Interviewer: A binder at this site has to cover exposed aromatic and aliphatic side chains while accommodating the acidic groups scattered around them. The target is a bacterial cupin domain-containing protein, and the binder is a nanobody, numbered sequentially along its chain.

Target: SDGIEMKYLWDAETFLLRCQPGAIIPPHGHDLTEHLIVVSGDLLIDDMAFAVGDYHTMPPGTRHDNARTRGGCILFVQSRA

Starting nanobody: QVQLVESGGGLVQPGGRLRLSCAASGFTGKFYMAQWYRQSPGTERELVAAILIELGVADYGDSVKGRFTISRDNAKTTVYLEMNSLKPEDTATYYCSAYGKGVDYWGRGTQVTVSS

Predicted starting complex, target first:
Amino acid sequence: SDGIEMKYLWDAETFLLRCQPGAIIPPHGHDLTEHLIVVSGDLLIDDMAFAVGDYHTMPPGTRHDNARTRGGCILFVQSRA
Amino acid sequence: QVQLVESGGGLVQPGGRLRLSCAASGFTGKFYMAQWYRQSPGTERELVAAILIELGVADYGDSVKGRFTISRDNAKTTVYLEMNSLKPEDTATYYCSAYGKGVDYWGRGTQVTVSS
């Protein structure tokens, strides 16, 4: 996707996303809980704002239609039960 | 039962190209991430490329960055590895792996040999 890069860290479920200012993270579904930490920058999900150090979980079967960043961000993501 | 099957390996000259394919059968769901790994005898398995299936965003091992491209088809059921500017050092068995529903699935591998 435009303005989004991934860094694979270990095993099949743990990675970083680097998102450029204004990037939109497309809707996606997942079978397991997605654990997310904002490492840098800002993130908006469904009009809720997340800042550095904020932790968010997305339960299985959820989708995010409005995930985006204004200033850019780095996110740590892990998909686990 | 779920099976990943690699194809497209073979013998190629240095500087050549190959396209590997990895097809899944028997899986009822979506893979979250897929990867290509490679291994030469006497070495540890090494990450070649990884892709987040839904987003199409990828990462690569340093030794292949700029030369290899991981992708998937529109239906997101087949994963590819386009290998360009092949070197003798790329000689290895290439394995496809995919993660979904909390399980890592592995293929049996396909041989790539880069030699004059």
């Amino acid at each position: 996707s435009d303005g989004i890069e991934m860094k694979y860290l270990w095993d099949a479920e743990t990675f970083l996303l680097r998102c450029q200012p204004g990037a939109i993270i497309p809707p996606h579904g997942h079978d397991l809980t997605e654990h997310l930490i904002v490492v840098s920058g800002d993130l908006l999900i469904d009009d809720m704002a997340f800042a550095v150090g904020d932790y968010h979980t997305m339960p299985p079967g959820t989708r995010h239609d409005n995930a985006r960043t204004r200033g850019g961000c780095i996110l740590f993501v892990q998909s686990r039960a | 039962q779920v099976q990943l099957v690699e194809s497209g390996g073979g013998l190629v000259q240095p500087g050549g190209r190959l396209r590997l394919s990895c097809a899944a059968s028997g899986f009822t769901g979506k893979f979250y991430m897929a990867q290509w790994y490679r291994q030469s005898p006497g070495t540890e398995r090494e990450l070649v490329a990884a892709i987040l299936i839904e987003l199409g965003v990828a990462d690569y091992g340093d030794s292949v960055k700029g030369r290899f491209t991981i992708s998937r088809d529109n239906a997101k059921t087949t994963v590819y590895l386009e290998m360009n500017s092949l070197k003798p050092e790329d000689t290895a068995t290439y394995y496809c792996s995919a993660y979904g529903k909390g399980v890592d699935y592995w293929g049996r591998g396909t041989q790539v040999t880069v030699s004059s």

What is the evidence?

Designer: Every structure and every verdict on binding is computed, not measured. Each variant is built on the incumbent, the best design so far, and compared with it.

Interviewer: Take D59N in CDR2. The aspartate lies against the target's M6, K7 and Y8 and hydrogen-bonds to the Y8 backbone.

Designer: Predicted affinity is much lower, and the binder cannot be placed reliably. Asparagine keeps the size but loses the charge, which probably matters beside that lysine.

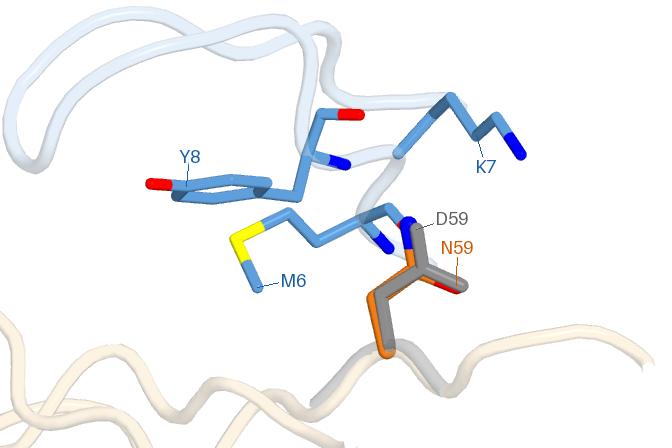
D59N is overlaid near target M6, K7 and Y8, with the old side chain gray, the new one orange and target residues blue. Each close-up shows one of several predicted models, with close polar atoms joined by dashes; some don't hold up in repeat predictions, and the text doesn't count them.

Interviewer: What about Q35N with L55F? Q35 in CDR1 touches target Y8, while L55 in CDR2 rests on target P26 and makes a backbone hydrogen bond to S1.

Designer: The pair gives far lower predicted affinity and an uncertain pose. One side chain shortens and the other grows, and either could be responsible.

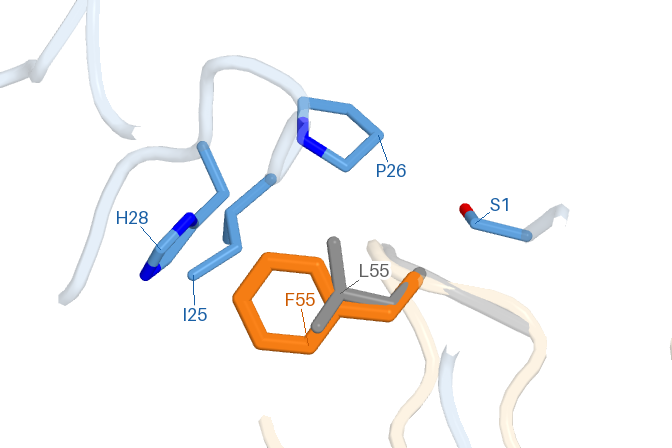
L55F is overlaid beside target S1, I25, P26 and H28.

Interviewer: V57I changes a CDR2 valine lying along the target's I4, E5 and M6.

Designer: Predicted affinity is lower, again without a dependable pose. There may be no room for another carbon against that strand.

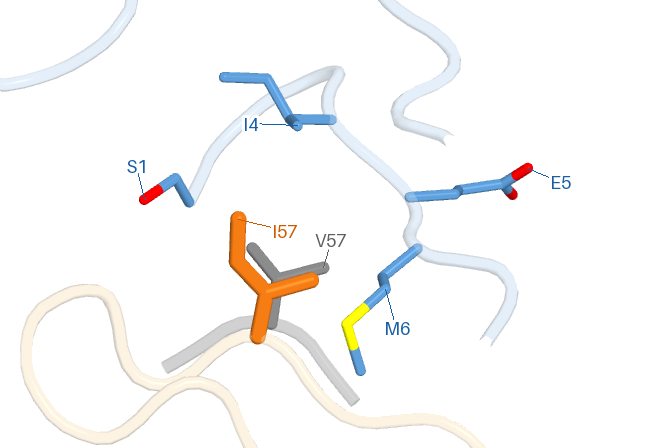
V57I is shown with target S1, I4, E5 and M6.

Interviewer: Consider Y32K with K101N. Y32 in CDR1 contacts target F15 and S79 and hydrogen-bonds to E34. K101 in CDR3 only grazes target D31 and L32.

Designer: Predicted affinity is higher, making this the incumbent. K32 keeps both contacts, forms a salt bridge with E34 and hydrogen-bonds to S79. N101 makes a backbone hydrogen bond to D31. The binder's M33 also gains target M6, while its Y99 loses target L32. Lysine plausibly fits because its carbon chain covers the ring while its charge reaches the acid, but the two mutations share the credit.

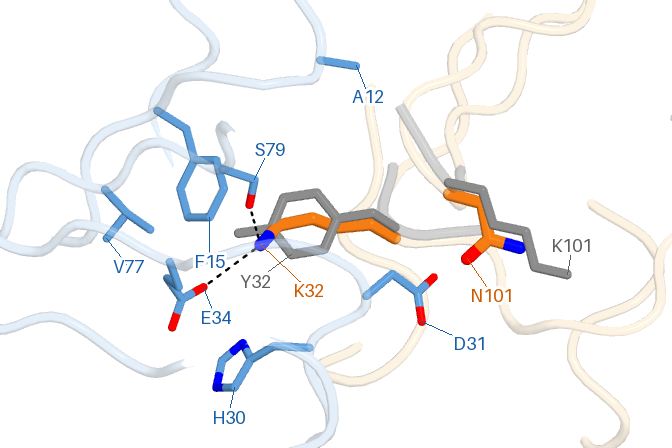
Y32K and K101N appear with target residues including F15, D31, E34 and S79.

Interviewer: How does L55Y fare, replacing the leucine on target P26?

Designer: It yields much lower predicted affinity and no trustworthy placement. An aromatic ring may be too bulky here.

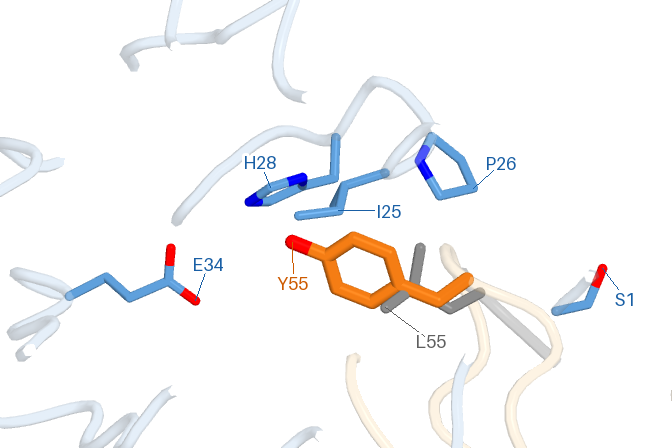
L55Y is shown near target S1, P26, H28 and E34.

Interviewer: I51N alters a CDR2 residue that just brushes target M6.

Designer: Predicted affinity is far lower, and the pose is unresolved. So little contact cannot explain that. This isoleucine usually faces a nanobody's core, so a polar replacement may unsettle the loop.

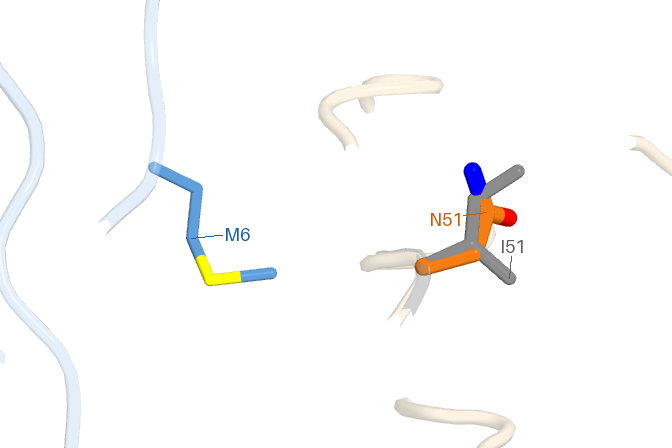
I51N is overlaid beside target M6.

Interviewer: And L55F alone, where leucine has its P26 contact and S1 hydrogen bond?

Designer: That too has much lower predicted affinity. Phenylalanine touches target P26 and H28, but the backbone bond to S1 is gone. Both aromatics fare badly, which suggests that their shape, rather than tyrosine's hydroxyl, is the difficulty.

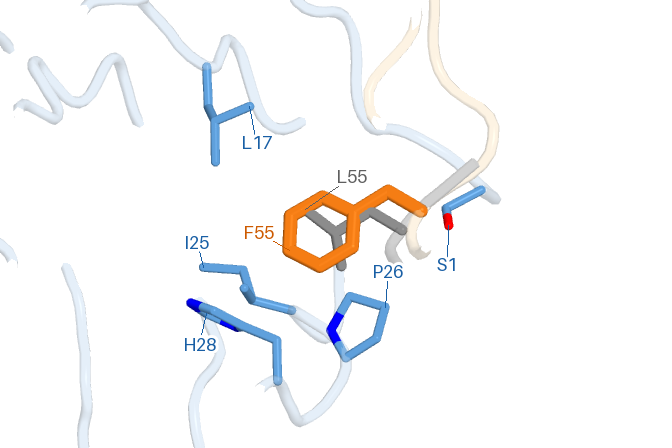
L55F is drawn with target S1, L17, I25, P26 and H28.

Interviewer: A50S adds a hydroxyl to a CDR2 alanine that sits against target Y8.

Designer: Far lower predicted affinity follows, with no reliable binding position. The hydroxyl may be buried against the ring without a hydrogen-bond partner.

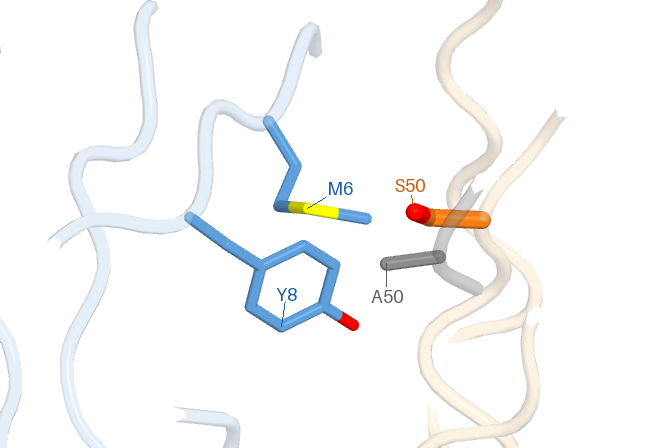
A50S is shown beside target M6 and Y8.

Interviewer: K30T replaces a CDR1 lysine in marginal contact with target D31.

Designer: Here predicted affinity is higher, and the incumbent takes on K30T. Threonine makes no consistent contact with the target, so the contacts leave the gain unexplained.

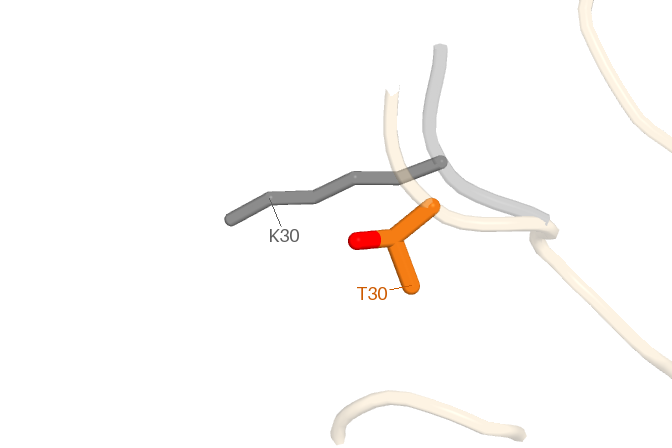
K30T is shown with no target residue close enough to draw.

Interviewer: Now K32S with G102Y. The binder's K32 covers target F15 and pairs with E34, while G102 in CDR3 skims target L32.

Designer: Predicted affinity comes out much lower. Y102 contacts target L32, R80 and A81 and hydrogen-bonds to the T33 backbone, but the serine merely grazes target L32. The binder's Q35 and V57 gain target A12 and S1 respectively, and its M33 loses M6. Losing the lysine's interactions may outweigh the additions, though neither mutation is isolated.

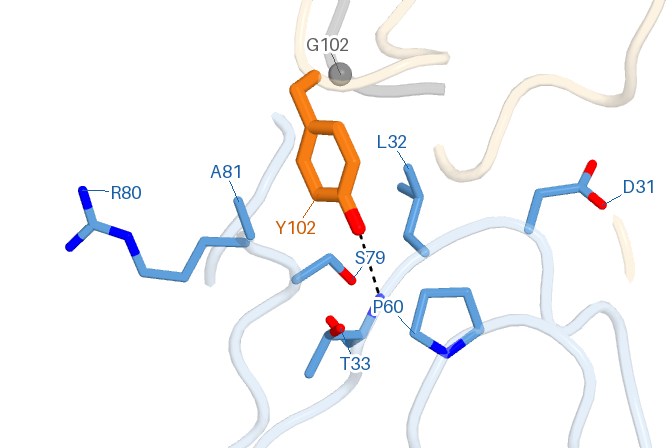
G102Y is shown with target residues including L32, T33, R80 and A81.

Interviewer: D104N neutralizes a CDR3 aspartate that hardly reaches target A12.

Designer: The result is higher predicted affinity, and D104N joins the incumbent. Asparagine has the same faint contact. In the starting model the aspartate lies near target E13, so relief of charge repulsion is a reasonable inference.

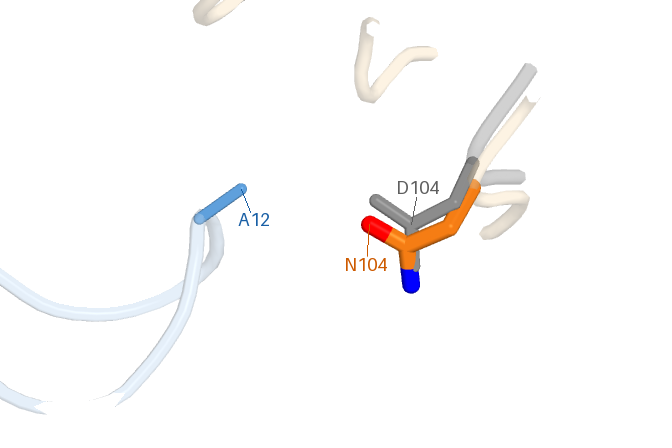
D104N is drawn beside target A12.

Interviewer: What of I51L with Y99F? I51 brushes target M6. In the incumbent, Y99 of CDR3 contacts target A12, E13 and L32 and hydrogen-bonds to the S79 backbone.

Designer: Together they give lower predicted affinity. L51 still brushes M6, and F99 keeps A12 and E13 but loses L32 and the hydrogen bond. The binder's E54 gains a bond to the target's G29 backbone, and its N101 settles against D31. The missing hydroxyl is a plausible cause, but I51L may contribute.

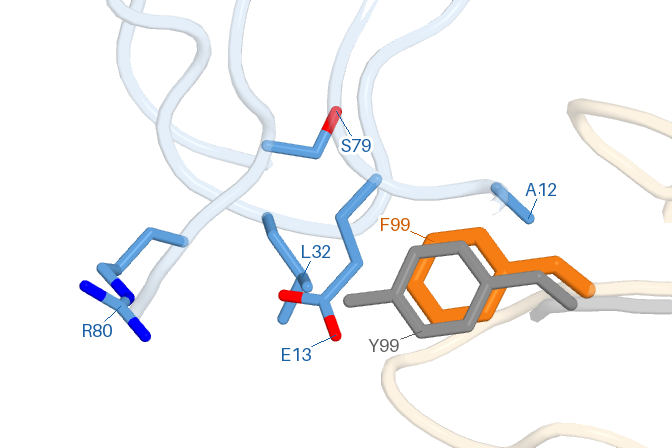
Y99F is shown with target A12, E13, L32, S79 and R80.

Interviewer: G100R puts arginine in place of a CDR3 glycine with no lasting target contact.

Designer: Predicted affinity is lower. R100 forms a salt bridge with target D31, and the binder's K32, E54 and Y99 gain hydrogen bonds to target S79, G29 and E13 respectively. However, Y99 loses target L32 and its bond to S79. Glycine may permit the loop shape that seats this tyrosine.

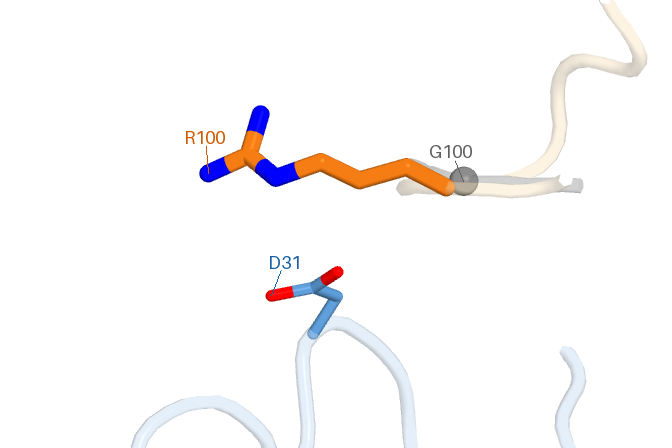
G100R appears beside target D31.

Interviewer: A58L enlarges a CDR2 alanine at the fringe of target M6.

Designer: That leaves predicted affinity far lower. Leucine still only skims M6. The binder's E54 gains the G29 bond and a salt bridge with target R63, but its D59 loses the salt bridge it makes with target K7 in the incumbent. Added bulk may shift this neighboring aspartate.

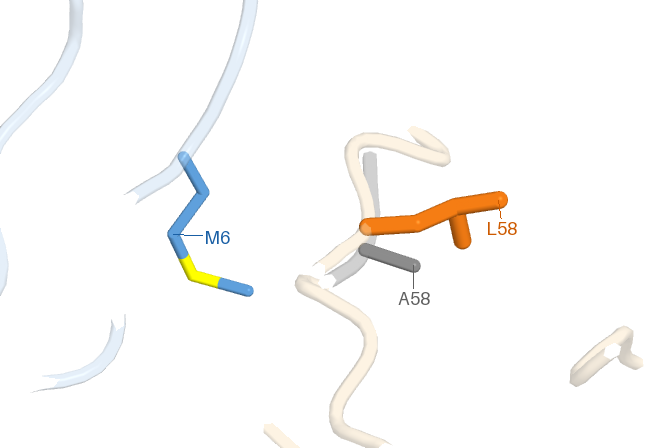
A58L is drawn beside target M6.

Interviewer: And A58R with N101W? A58 grazes target M6, and N101 now lightly touches target D31 and L32.

Designer: This variant's predicted affinity is lower. R58 stays peripheral, while W101 lies against D31 and makes a backbone hydrogen bond to it. The binder's Q35 gains target Y8, and E54 bonds to G29. D59 again loses its salt bridge to K7, consistent with a cost for bulk at position 58, although the tryptophan's effect cannot be separated.

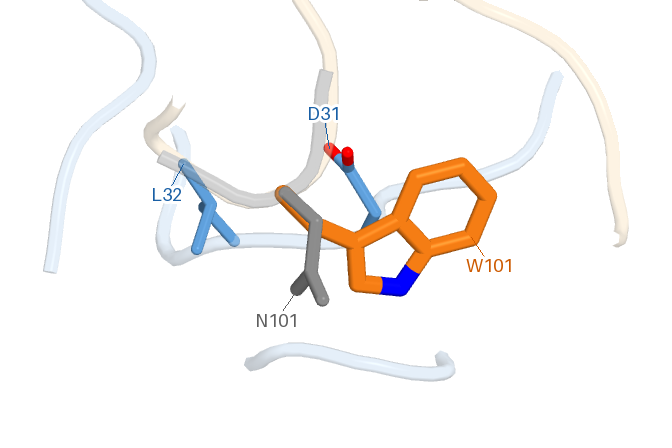
N101W is shown with target D31 and L32.

Interviewer: N104R places a positive charge where asparagine just reaches target A12.

Designer: Predicted affinity is much lower. Arginine does form a salt bridge with target E13, but the binder's K32 leaves target F15 and E34 for D31, and its M33 loses M6. New contacts from the binder's Q35 to A12 and L47 to Y8 accompany the shift. The new charge pair seems to come at the expense of a better arrangement.

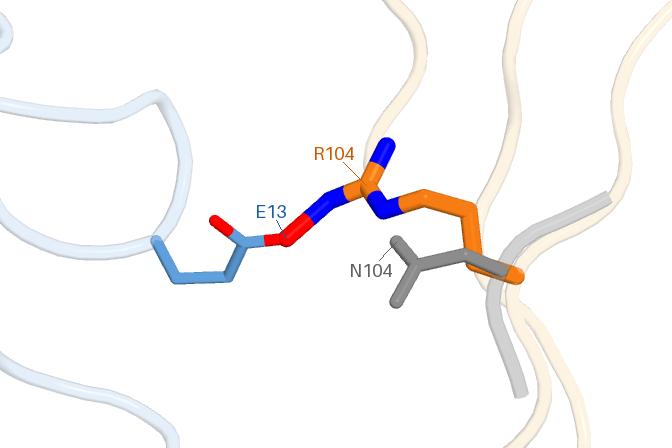
N104R is shown near target E13, with the old binder overlaid on the new pose.

Interviewer: V57D puts an acid in place of the valine along target I4, E5 and M6.

Designer: The prediction is for lower affinity, in a different pose. D57 pairs with target K7 instead of covering the strand. Taken with V57I, this suggests a preference for a compact nonpolar side chain.

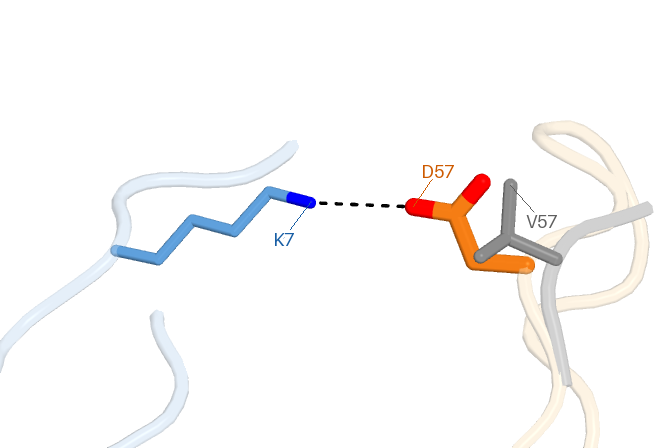
V57D is shown near target K7, with the old binder overlaid on the new pose.

Interviewer: Take Y99M with N104Y. Y99 contacts target A12, E13 and L32 and bonds to the S79 backbone, while N104 skims A12.

Designer: Much lower predicted affinity results. M99 keeps only A12 and E13, and Y104 rests on A12. The binder's K32 and E54 gain hydrogen bonds to S79 and G29, and N101 meets D31. Methionine loses the same interactions as phenylalanine, which points toward the value of tyrosine at 99, though both variants carry a second mutation.

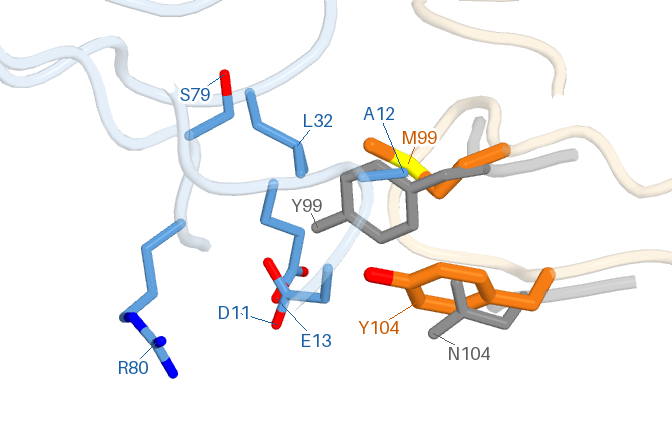
Y99M and N104Y appear with target residues including A12, E13, L32 and S79.

Interviewer: L52M changes a CDR2 leucine that touches target M6 and F15.

Designer: Predicted affinity is lower. Methionine keeps both contacts, the binder's K32 bonds to S79, and its Q35 touches and hydrogen-bonds to target Y8. Yet Y99 loses target L32 and its S79 bond, as with G100R. A small change in packing may carry across the interface.

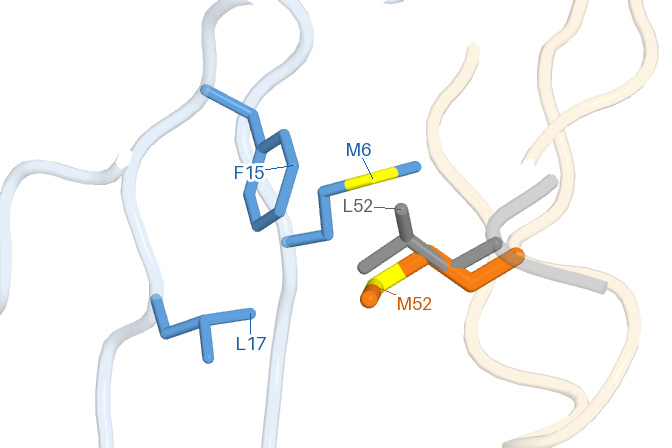
L52M is shown with target M6, F15 and L17.

Interviewer: Which design comes out best overall?

Designer: The incumbent with K30T, Y32K, K101N and D104N. Its predicted affinity is much higher than that of the starting nanobody, and its interface is modelled with confidence.

Final nanobody: QVQLVESGGGLVQPGGRLRLSCAASGFTGTFKMAQWYRQSPGTERELVAAILIELGVADYGDSVKGRFTISRDNAKTTVYLEMNSLKPEDTATYYCSAYGNGVNYWGRGTQVTVSS

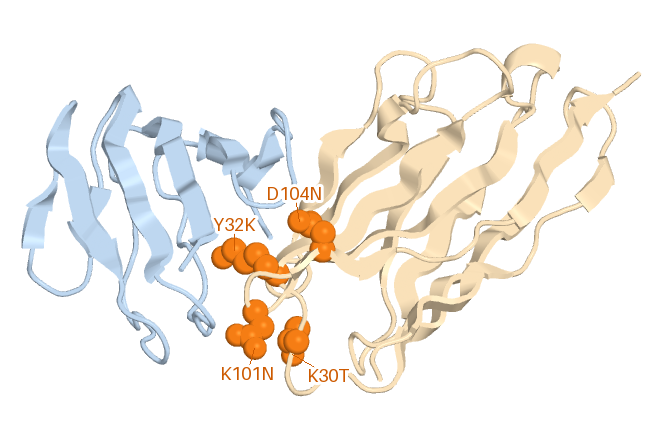
The whole final complex shows the target in pale blue, the binder in pale orange and the side chains that differ from the start as orange spheres.

Interviewer: So what does this target want from a binder?

Designer: The predictions favor close nonpolar packing with a few well-placed polar partners. The binder's M33, L47, A50 and L52 cover the patch formed by target M6, Y8, A12 and F15, and its framework Y37 hydrogen-bonds to Y8. In CDR2 they favor leucine at 55 on target P26, valine at 57 along the strand, and aspartate at 59 for target K7 and the Y8 backbone. Lysine at binder position 32 spans target F15 and E34, and tyrosine at 99 reaches the S79 backbone. At the edges, they favor threonine at 30 and neutral asparagine at 104.

They disfavor polar replacements at binder positions 50, 51 and 57, aromatics at 55, and added bulk at 58 or 100. Above all, they argue against adding a salt bridge or contact when it displaces the interactions of the binder's K32, D59 or Y99.